Designing a minibinder for an MPN domain-containing protein

The target is an MPN domain-containing protein from Alphaproteobacteria.

Target sequence: MILISPTLLKLITDAAESAYPAECCGLLAGRDANGEVVVTRVAPSRNLSETDVCDSFEVDPEVRFRLMRELGTFDGHTAERIVGHYHSHPDHPGKPSERDIAMAYEPDLVWLITTVGAGCATATAAYLIARESGRFQQIKLRITE

Starting binder sequence: MTAEERRQKGIKFYKSMVKIFKRMIERVKKSDKYSEKEKEREIKALRKMIKLYEDKIRELEAQ

Here is the predicted structure of the unmutated complex.
């Protein structure tokens, strides 16, 4: 299960609507608590993927570096880590695409995918890669205060 | 994608990130926008990032 505040989720869905008809993307930071992932930060990124239709997304490496520095990663702090990333699917299904699957090479990351239809964010779903099958498995996304 | 394919793609991804961070170091060294003290701090952080990813590569290669 992954937990996210309404405020942080709104940042993601607003970004998805603002980028429409293009894909938005960014990184998620958070902590592990009782076998669950709690999102604590949303770090928007320019989508460096070339394209009209982004069959994939590409997070700016500088955003990743800055986020990891803010989290104290280089100083051995482990309370917060990069827990995942997000992107949007403008005018197509919110399930992981063939290209999302091909890009799923970082283990233990959560994927948030926001569906945008006609400029409106309609759903956000969470996925992870099952280690044994290598397939995306939908997980529960819970909105918490 | 098989577990071995994922491992190899992970190695390739981490190696590409190392190359990018090395280029960022060179950019910082040549920049007019940083004091020498700021350059040292930025380069030190980038080297720690590189070390982190190099450790991940070694772990995956040892499997």
């Amino acid at each position: 299960m992954i937990l996210i505040s309404p405020t942080l989720l709104k940042l993601i869905t607003d970004a998805a609507e603002s980028a429409y008809p293009a894909e938005c993307c960014g990184l998620l930071a958070g902590r592990d608590a009782n076998g669950e992932v709690v999102v604590t930060r949303v770090a928007p990124s320019r989508n460096l993927s070339e394209t009209d239709v982004c069959d994939s997304f590409e997070v700016d490496p500088e955003v990743r570096f800055r986020l990891m520095r803010e989290l104290g990663t280089f100083d051995g702090h482990t309370a917060e880590r990069i827990v995942g990333h997000y992107h949007s699917h403008p005018d197509h299904p919110g399930k992981p695409s063939e290209r999302d699957i091909a890009m799923a090479y970082e283990p233990d990351l959560v994927w948030l995918i926001t569906t945008v239809g006609a400029g409106c964010a309609t759903a956000t779903a969470a996925y992870l890669i099952a280690r044994e099958s290598g397939r995306f498995q939908q997980i529960k996304l819970r909105i918490t205060e | 994608m098989t577990a071995e394919e994922r491992r190899q793609k992970g190695i390739k991804f981490y190696k590409s990130m190392v190359k990018i961070f090395k280029r960022m170091i060179e950019r910082v060294k040549k920049s007019d926008k940083y004091s020498e003290k700021e350059k040292e701090r930025e380069i030190k952080a980038l080297r720690k990032m590189i070390k982190l990813y190099e450790d991940k590569i070694r772990e995956l290669e040892a499997q």

All structures and outcomes here are computational predictions, not measurements.

Problem: Is the G10L variant predicted to hold onto the target as well as the starting binder?

Solution: Yes, and far better. In the binder's first helix, Gly10 only grazes the target's Tyr105. Leucine rests against the target loop of Tyr105, Glu106 and Pro107, probably filling empty space, and binder Met49 gains contact with target Arg64. This variant becomes the parent sequence.

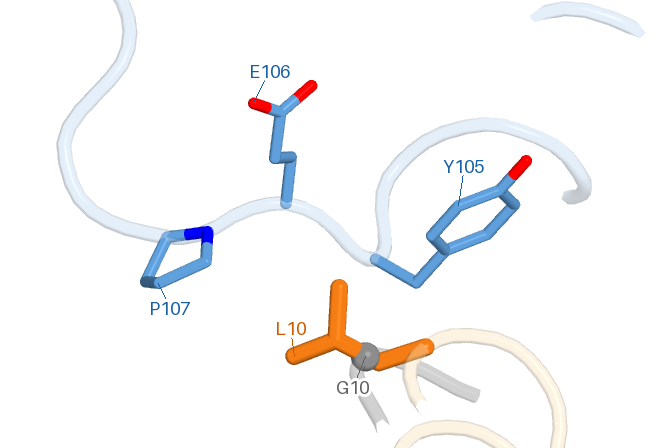
G10L beside target Tyr105, Glu106 and Pro107, with the old residue gray, the new one orange and the target blue. These views use one predicted model apiece and draw its polar contacts as dashes; the discussion ignores those that don't recur across predictions.

Problem: Is L46F better, worse or the same as the parent sequence for predicted binding?

Solution: Far worse. Leucine and phenylalanine both meet target Phe65 from the binder's second helix. The contacts don't explain the drop, though the larger ring may fit poorly.

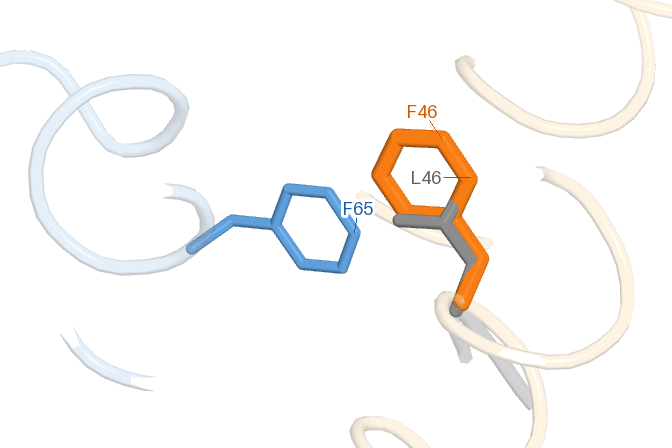
L46F beside target Phe65.

Problem: Is R6L/M49Y likely to reinforce the modelled interaction?

Solution: No, it greatly undermines it. In the parent sequence, Arg6 lies against target Tyr105, and Met49 against target Arg64, Phe65, Met68 and Phe74. The variant cannot be placed reliably on the target, and neither substitution can be blamed alone.

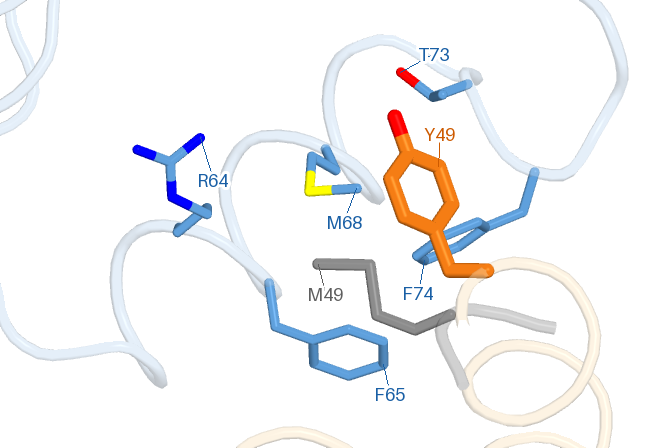
M49Y among target Arg64, Phe65, Met68 and Phe74.

Problem: Is the E42S variant expected to keep its hold on the target?

Solution: No, it holds far less well. Binder Glu42, in the second helix, forms a salt bridge with target Arg69. Serine may be too short to reach that residue, but the variant's placement is too uncertain to tell.

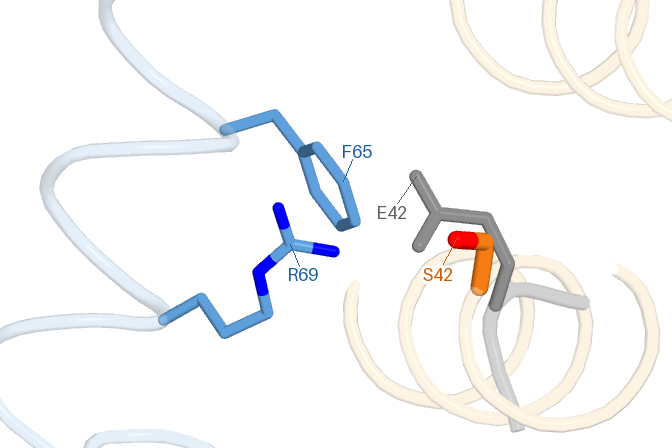
E42S near target Phe65 and Arg69.

Problem: Does L10A/R47K make predicted binding better, worse or no different?

Solution: Far worse. Ala10 only brushes target Tyr105, and binder Arg6 and Lys9 lose that ring, although Ala45 gains target Phe74. Neither residue at binder position 47 makes a steady contact, so the shrunken side chain at 10 is the likelier cause.

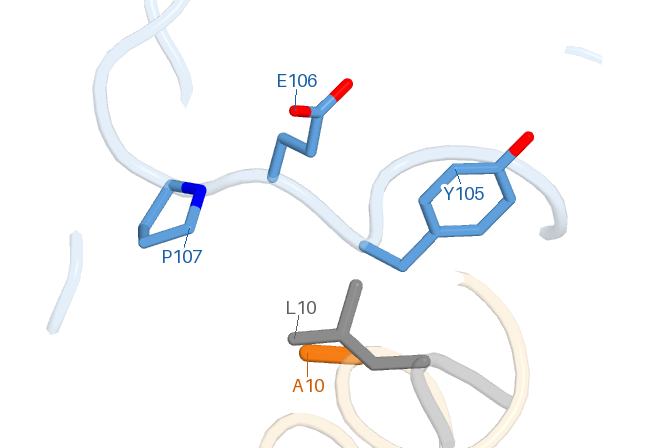
L10A beside target Tyr105, Glu106 and Pro107.

Problem: Should we expect R6Y/M49Y to strengthen the interaction?

Solution: No, it is predicted to be much weaker. Tyr6 gives up target Tyr105 for glancing contacts with Pro107 and Arg131. Tyr49 trades target Arg64 for Thr73 and hydrogen bonds to the Met68 backbone. Despite gains elsewhere, binder Leu10 loses target Tyr105 and Glu106, suggesting that the pair shifts the first helix.

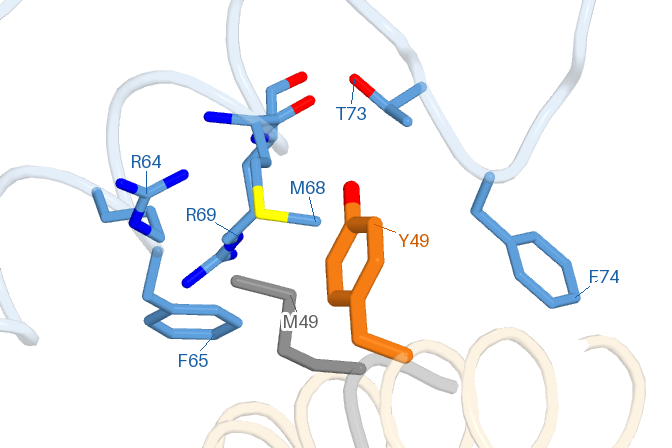
M49Y among target Arg64, Phe65, Met68, Thr73 and Phe74.

Problem: Does the modelled R41K variant hold on as well as the parent sequence?

Solution: Yes, about as well. Arg41, in the binder's second helix, has no steady partner, while lysine sits near the like charge of target Arg69. New contacts from binder Met17 to target Arg64 and binder Ala45 to target Arg69 may offset the repulsion. The substitution is not kept.

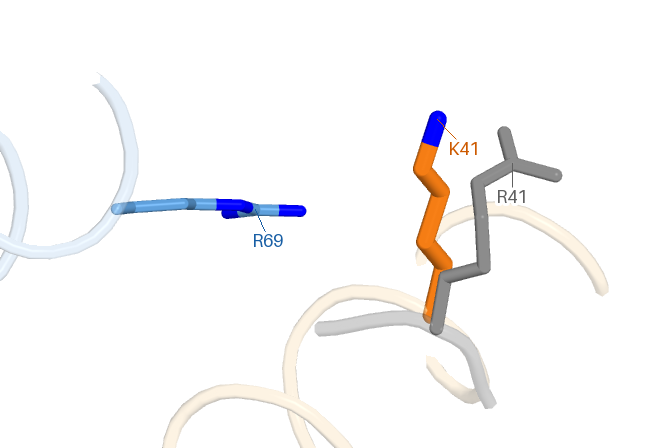
R41K near target Arg69.

Problem: Is Y14V/M17W predicted to bind better, worse or the same?

Solution: Far worse. In the binder's first helix, Val14 loses tyrosine's light touch on target Pro107, and Trp17 meets target Arg64 instead of Pro61. Binder Leu10 also loses target Glu106. Either substitution could be responsible.

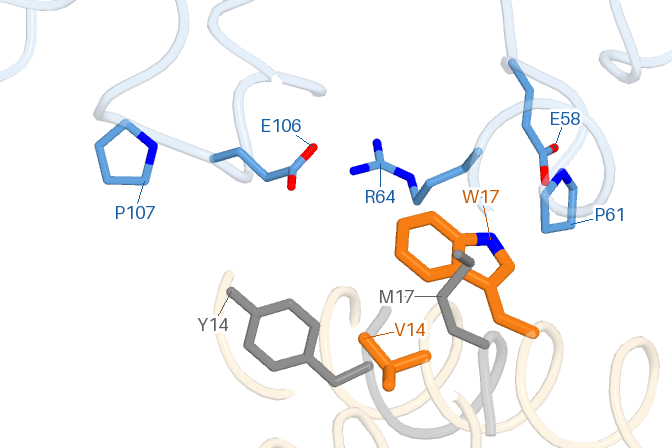
Y14V/M17W with target Pro61, Arg64, Glu106 and Pro107.

Problem: Is the computed interaction reinforced by K9Y/L10D?

Solution: No, it is badly undermined. Binder Lys9 and Leu10 both lean on target Tyr105, and without them no dependable arrangement emerges. Burying a charged aspartate in leucine's place is plausibly costly, but its effect is not isolated.

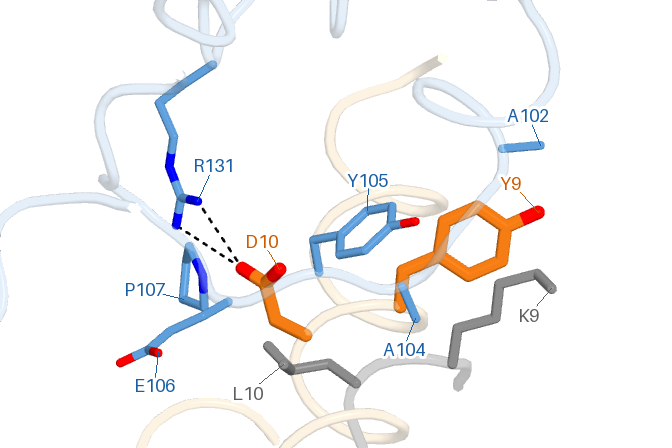
K9Y/L10D near target Tyr105, Glu106 and Pro107.

Problem: Does K9W preserve the binder's predicted grip?

Solution: No, it holds less well. Tryptophan contacts target Tyr105 just as lysine does, while binder Met1 loses target Ala102. The extra bulk may disturb the binder's nearby N-terminus.

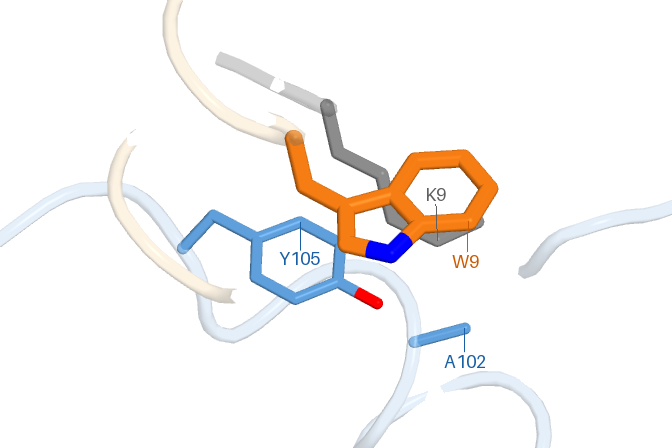
K9W beside target Ala102 and Tyr105.

Problem: How does L10W compare with the parent sequence in predicted binding?

Solution: It is far worse. Tryptophan keeps target Tyr105 and Pro107 and adds a hydrogen bond to the Tyr105 backbone, but loses Glu106. Binder Met1 again leaves target Ala102. The site seems to suit leucine's size and shape more than a broad ring.

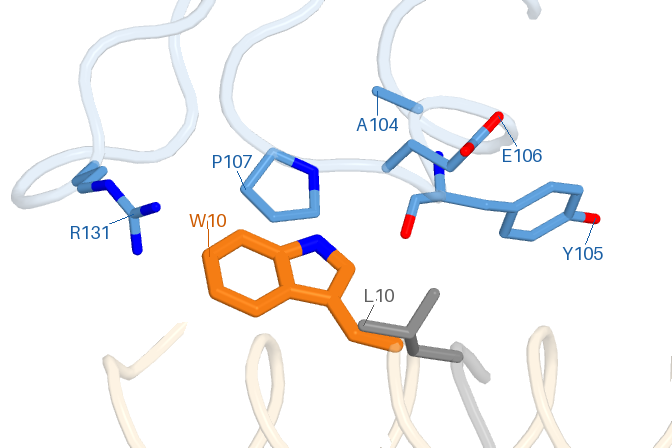
L10W beside target Tyr105, Glu106 and Pro107.

Problem: Is M17L/R41E likely to strengthen the modelled interaction?

Solution: Yes, it strengthens it. Leu17 keeps methionine's contact with target Pro61 and adds Arg64. Glu41 lightly touches target Arg69, bringing an opposite charge where the binder had a like one. Binder Glu42 gains a salt bridge to target Arg66, while binder Phe13 and Ala45 reach target Arg64 and Arg69, respectively. The credit cannot be divided, and both substitutions enter the parent sequence.

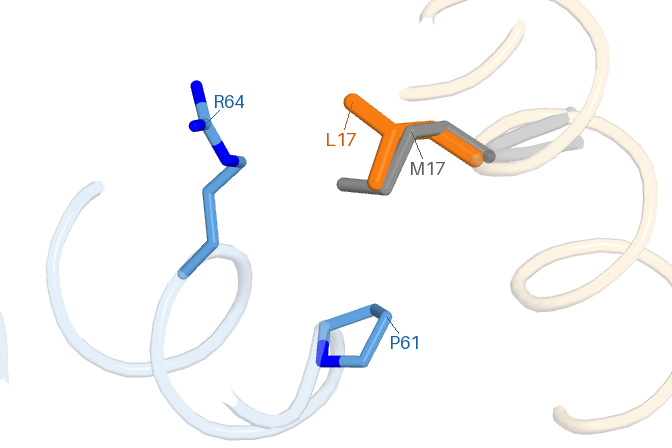
M17L beside target Pro61 and Arg64.

Problem: Is the F13H variant expected to hold on as well as this new parent sequence?

Solution: No, less well. From the binder's first helix, Phe13 spans target Arg64 and Tyr105. Histidine keeps only Tyr105, perhaps because its smaller, more polar ring cannot bridge the target's helix and loop.

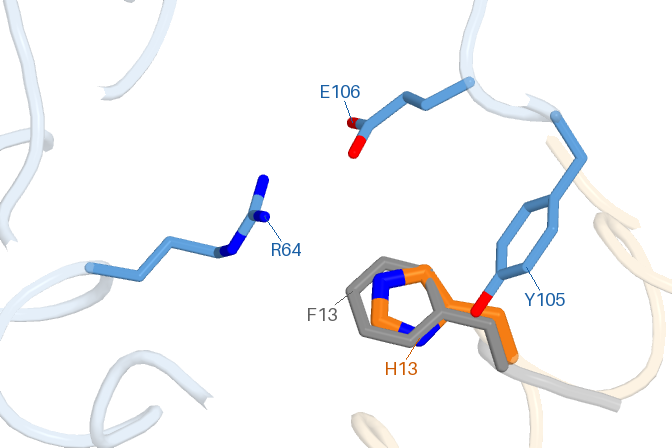
F13H with target Arg64, Tyr105 and Glu106.

Problem: Is predicted binding better, worse or the same with M49A?

Solution: Better. Alanine keeps target Phe65 and Phe74 while giving up Arg64 and Met68. Binder Phe21 now meets target Phe65, binder Leu52 meets target Met68, and binder Lys48 forms a salt bridge with target Asp75. A small side chain apparently lets its neighbors settle closer. M49A joins the parent sequence.

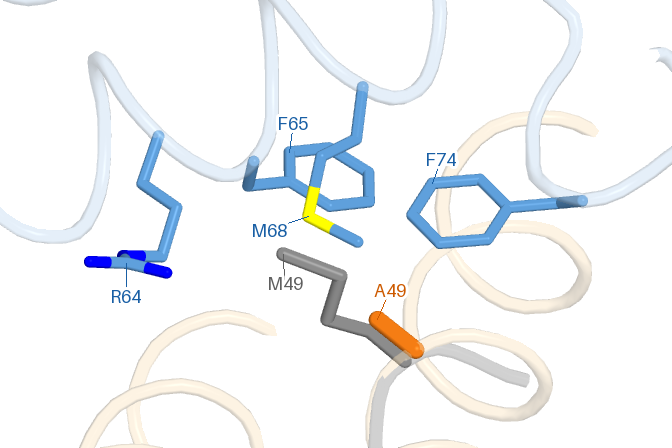
M49A among target Arg64, Phe65, Met68 and Phe74.

Problem: Is K37A predicted to reinforce the interaction?

Solution: No, it leaves it about as it is. Neither lysine nor alanine steadily touches the target from this spot in the binder's second helix. The parent sequence stays.

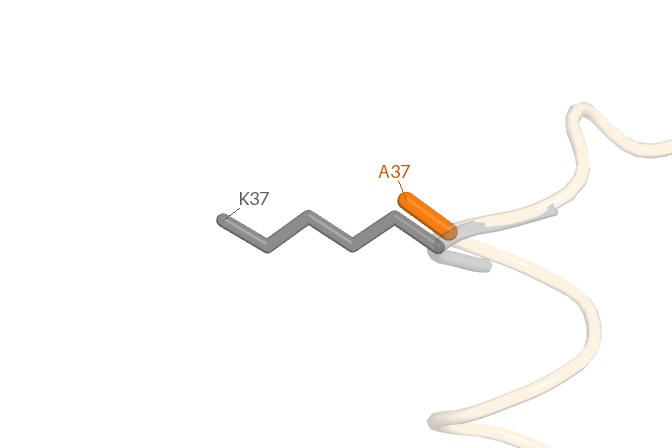
K37A, with no target residue close enough to show.

Problem: Does the M24I variant keep its computed hold on the target?

Solution: Yes, about as well as before. Met24, in the binder's first helix, touches target Glu62 and Phe65. Isoleucine keeps only Glu62, suggesting that the other contact is dispensable here. Methionine is retained.

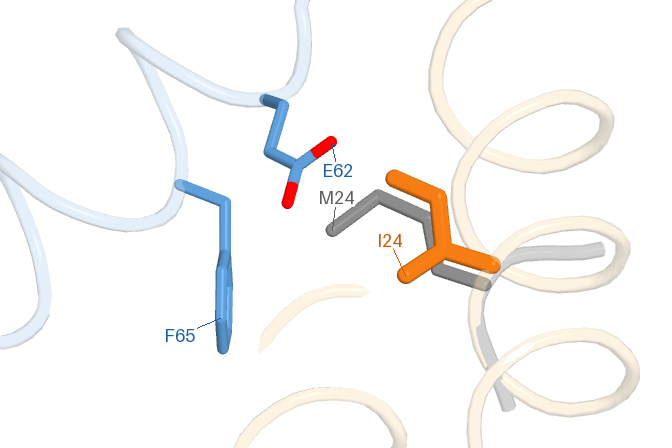
M24I beside target Glu62 and Phe65.

Problem: Is A45I expected to bind better, worse or the same?

Solution: About the same. Isoleucine adds target Phe74 to alanine's contacts with Phe65 and Arg69, but binder Glu42 loses its salt bridge to target Arg66. Gain and loss may cancel, and alanine stays.

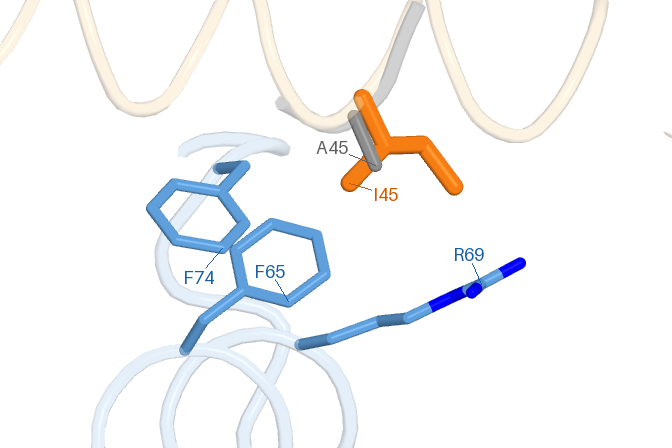
A45I among target Phe65, Arg69 and Phe74.

Problem: Is the modelled interaction strengthened by E42R?

Solution: No, it is roughly unchanged. Arginine gives up salt bridges to target Arg66 and Arg69 and puts a like charge near Arg69, so the contacts don't explain the tolerance. Unlike serine, it retains a long side chain, and the binder now has Glu41 next door. Either might help. The substitution is not kept.

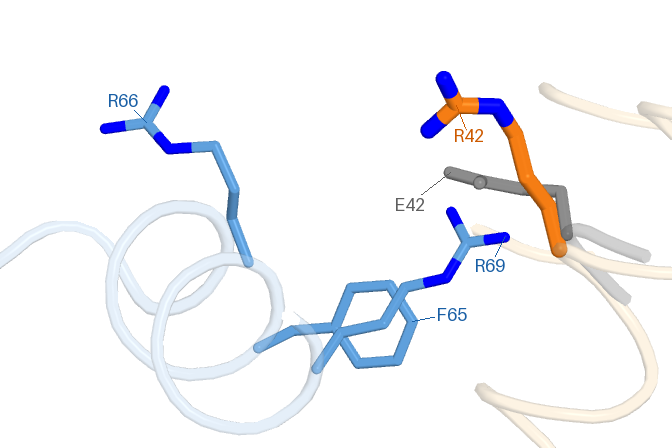
E42R near target Phe65, Arg66 and Arg69.

Problem: Is the M1Q/L52F variant predicted to hold on as well as the parent sequence?

Solution: Yes, about equally. Gln1 exchanges methionine's contact with target Ala102 for faint touches on and around it. In the second helix, Phe52 keeps target Met68 and adds Thr73 and Phe74, while binder Lys48 loses Phe74. Neither substitution is carried forward.

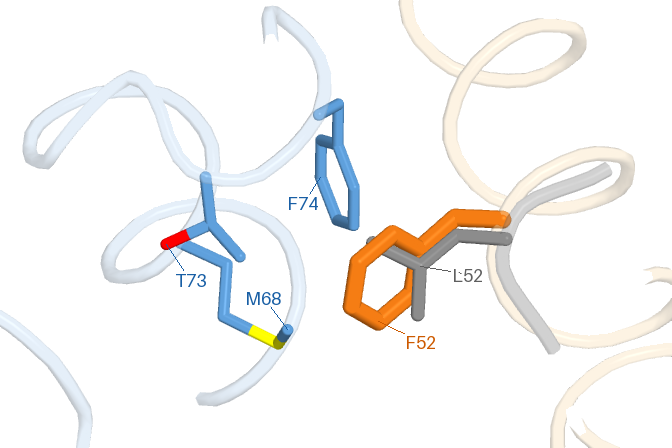
L52F beside target Met68, Thr73 and Phe74.

The best design overall is G10L/M17L/R41E/M49A, with a confidently modelled interface and far better predicted binding than the start.

Final binder sequence: MTAEERRQKLIKFYKSLVKIFKRMIERVKKSDKYSEKEKEEEIKALRKAIKLYEDKIRELEAQ

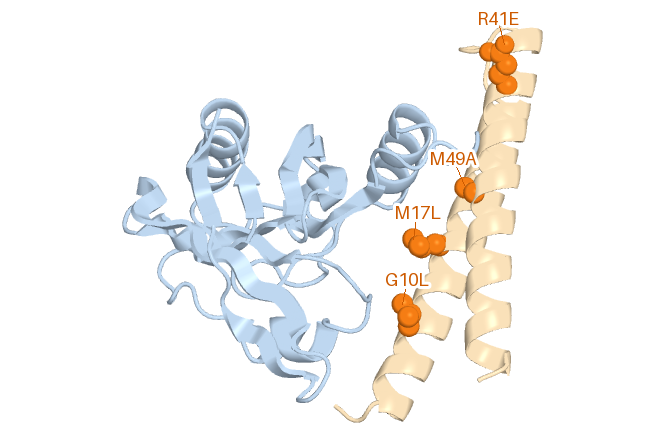
The final complex, with the target pale blue, the binder pale orange and the side chains changed by G10L/M17L/R41E/M49A as orange spheres.

The predictions favor a binder that covers two neighboring surfaces. At the target's Tyr105 loop, they favor leucine at binder position 10, supported by the long, flexible Arg6 and Lys9. Phenylalanine at binder position 13 links that loop to target Arg64, and the hydrophobic binder residues Leu17, Ile20 and Phe21 continue over target Pro61.

Around target Phe65, Met68 and Phe74, they favor modest nonpolar side chains, with leucine at binder position 46 and alanine at 49. Binder Glu41 and Glu42 complement the nearby target arginines, and binder Lys48 pairs with target Asp75, although position 42 tolerates arginine in the final design. Binder positions 24, 37 and 45 also allow some change.

The binder residues to avoid are glycine or tryptophan at 10, tryptophan at 9, histidine at 13, serine at 42 and phenylalanine at 46. Alanine or aspartate at 10, tryptophan at 17 and tyrosine at 49 are suspect too, though each appears only alongside another substitution. Overall, the predictions favor side chains sized to fit the surface over added aromatic bulk.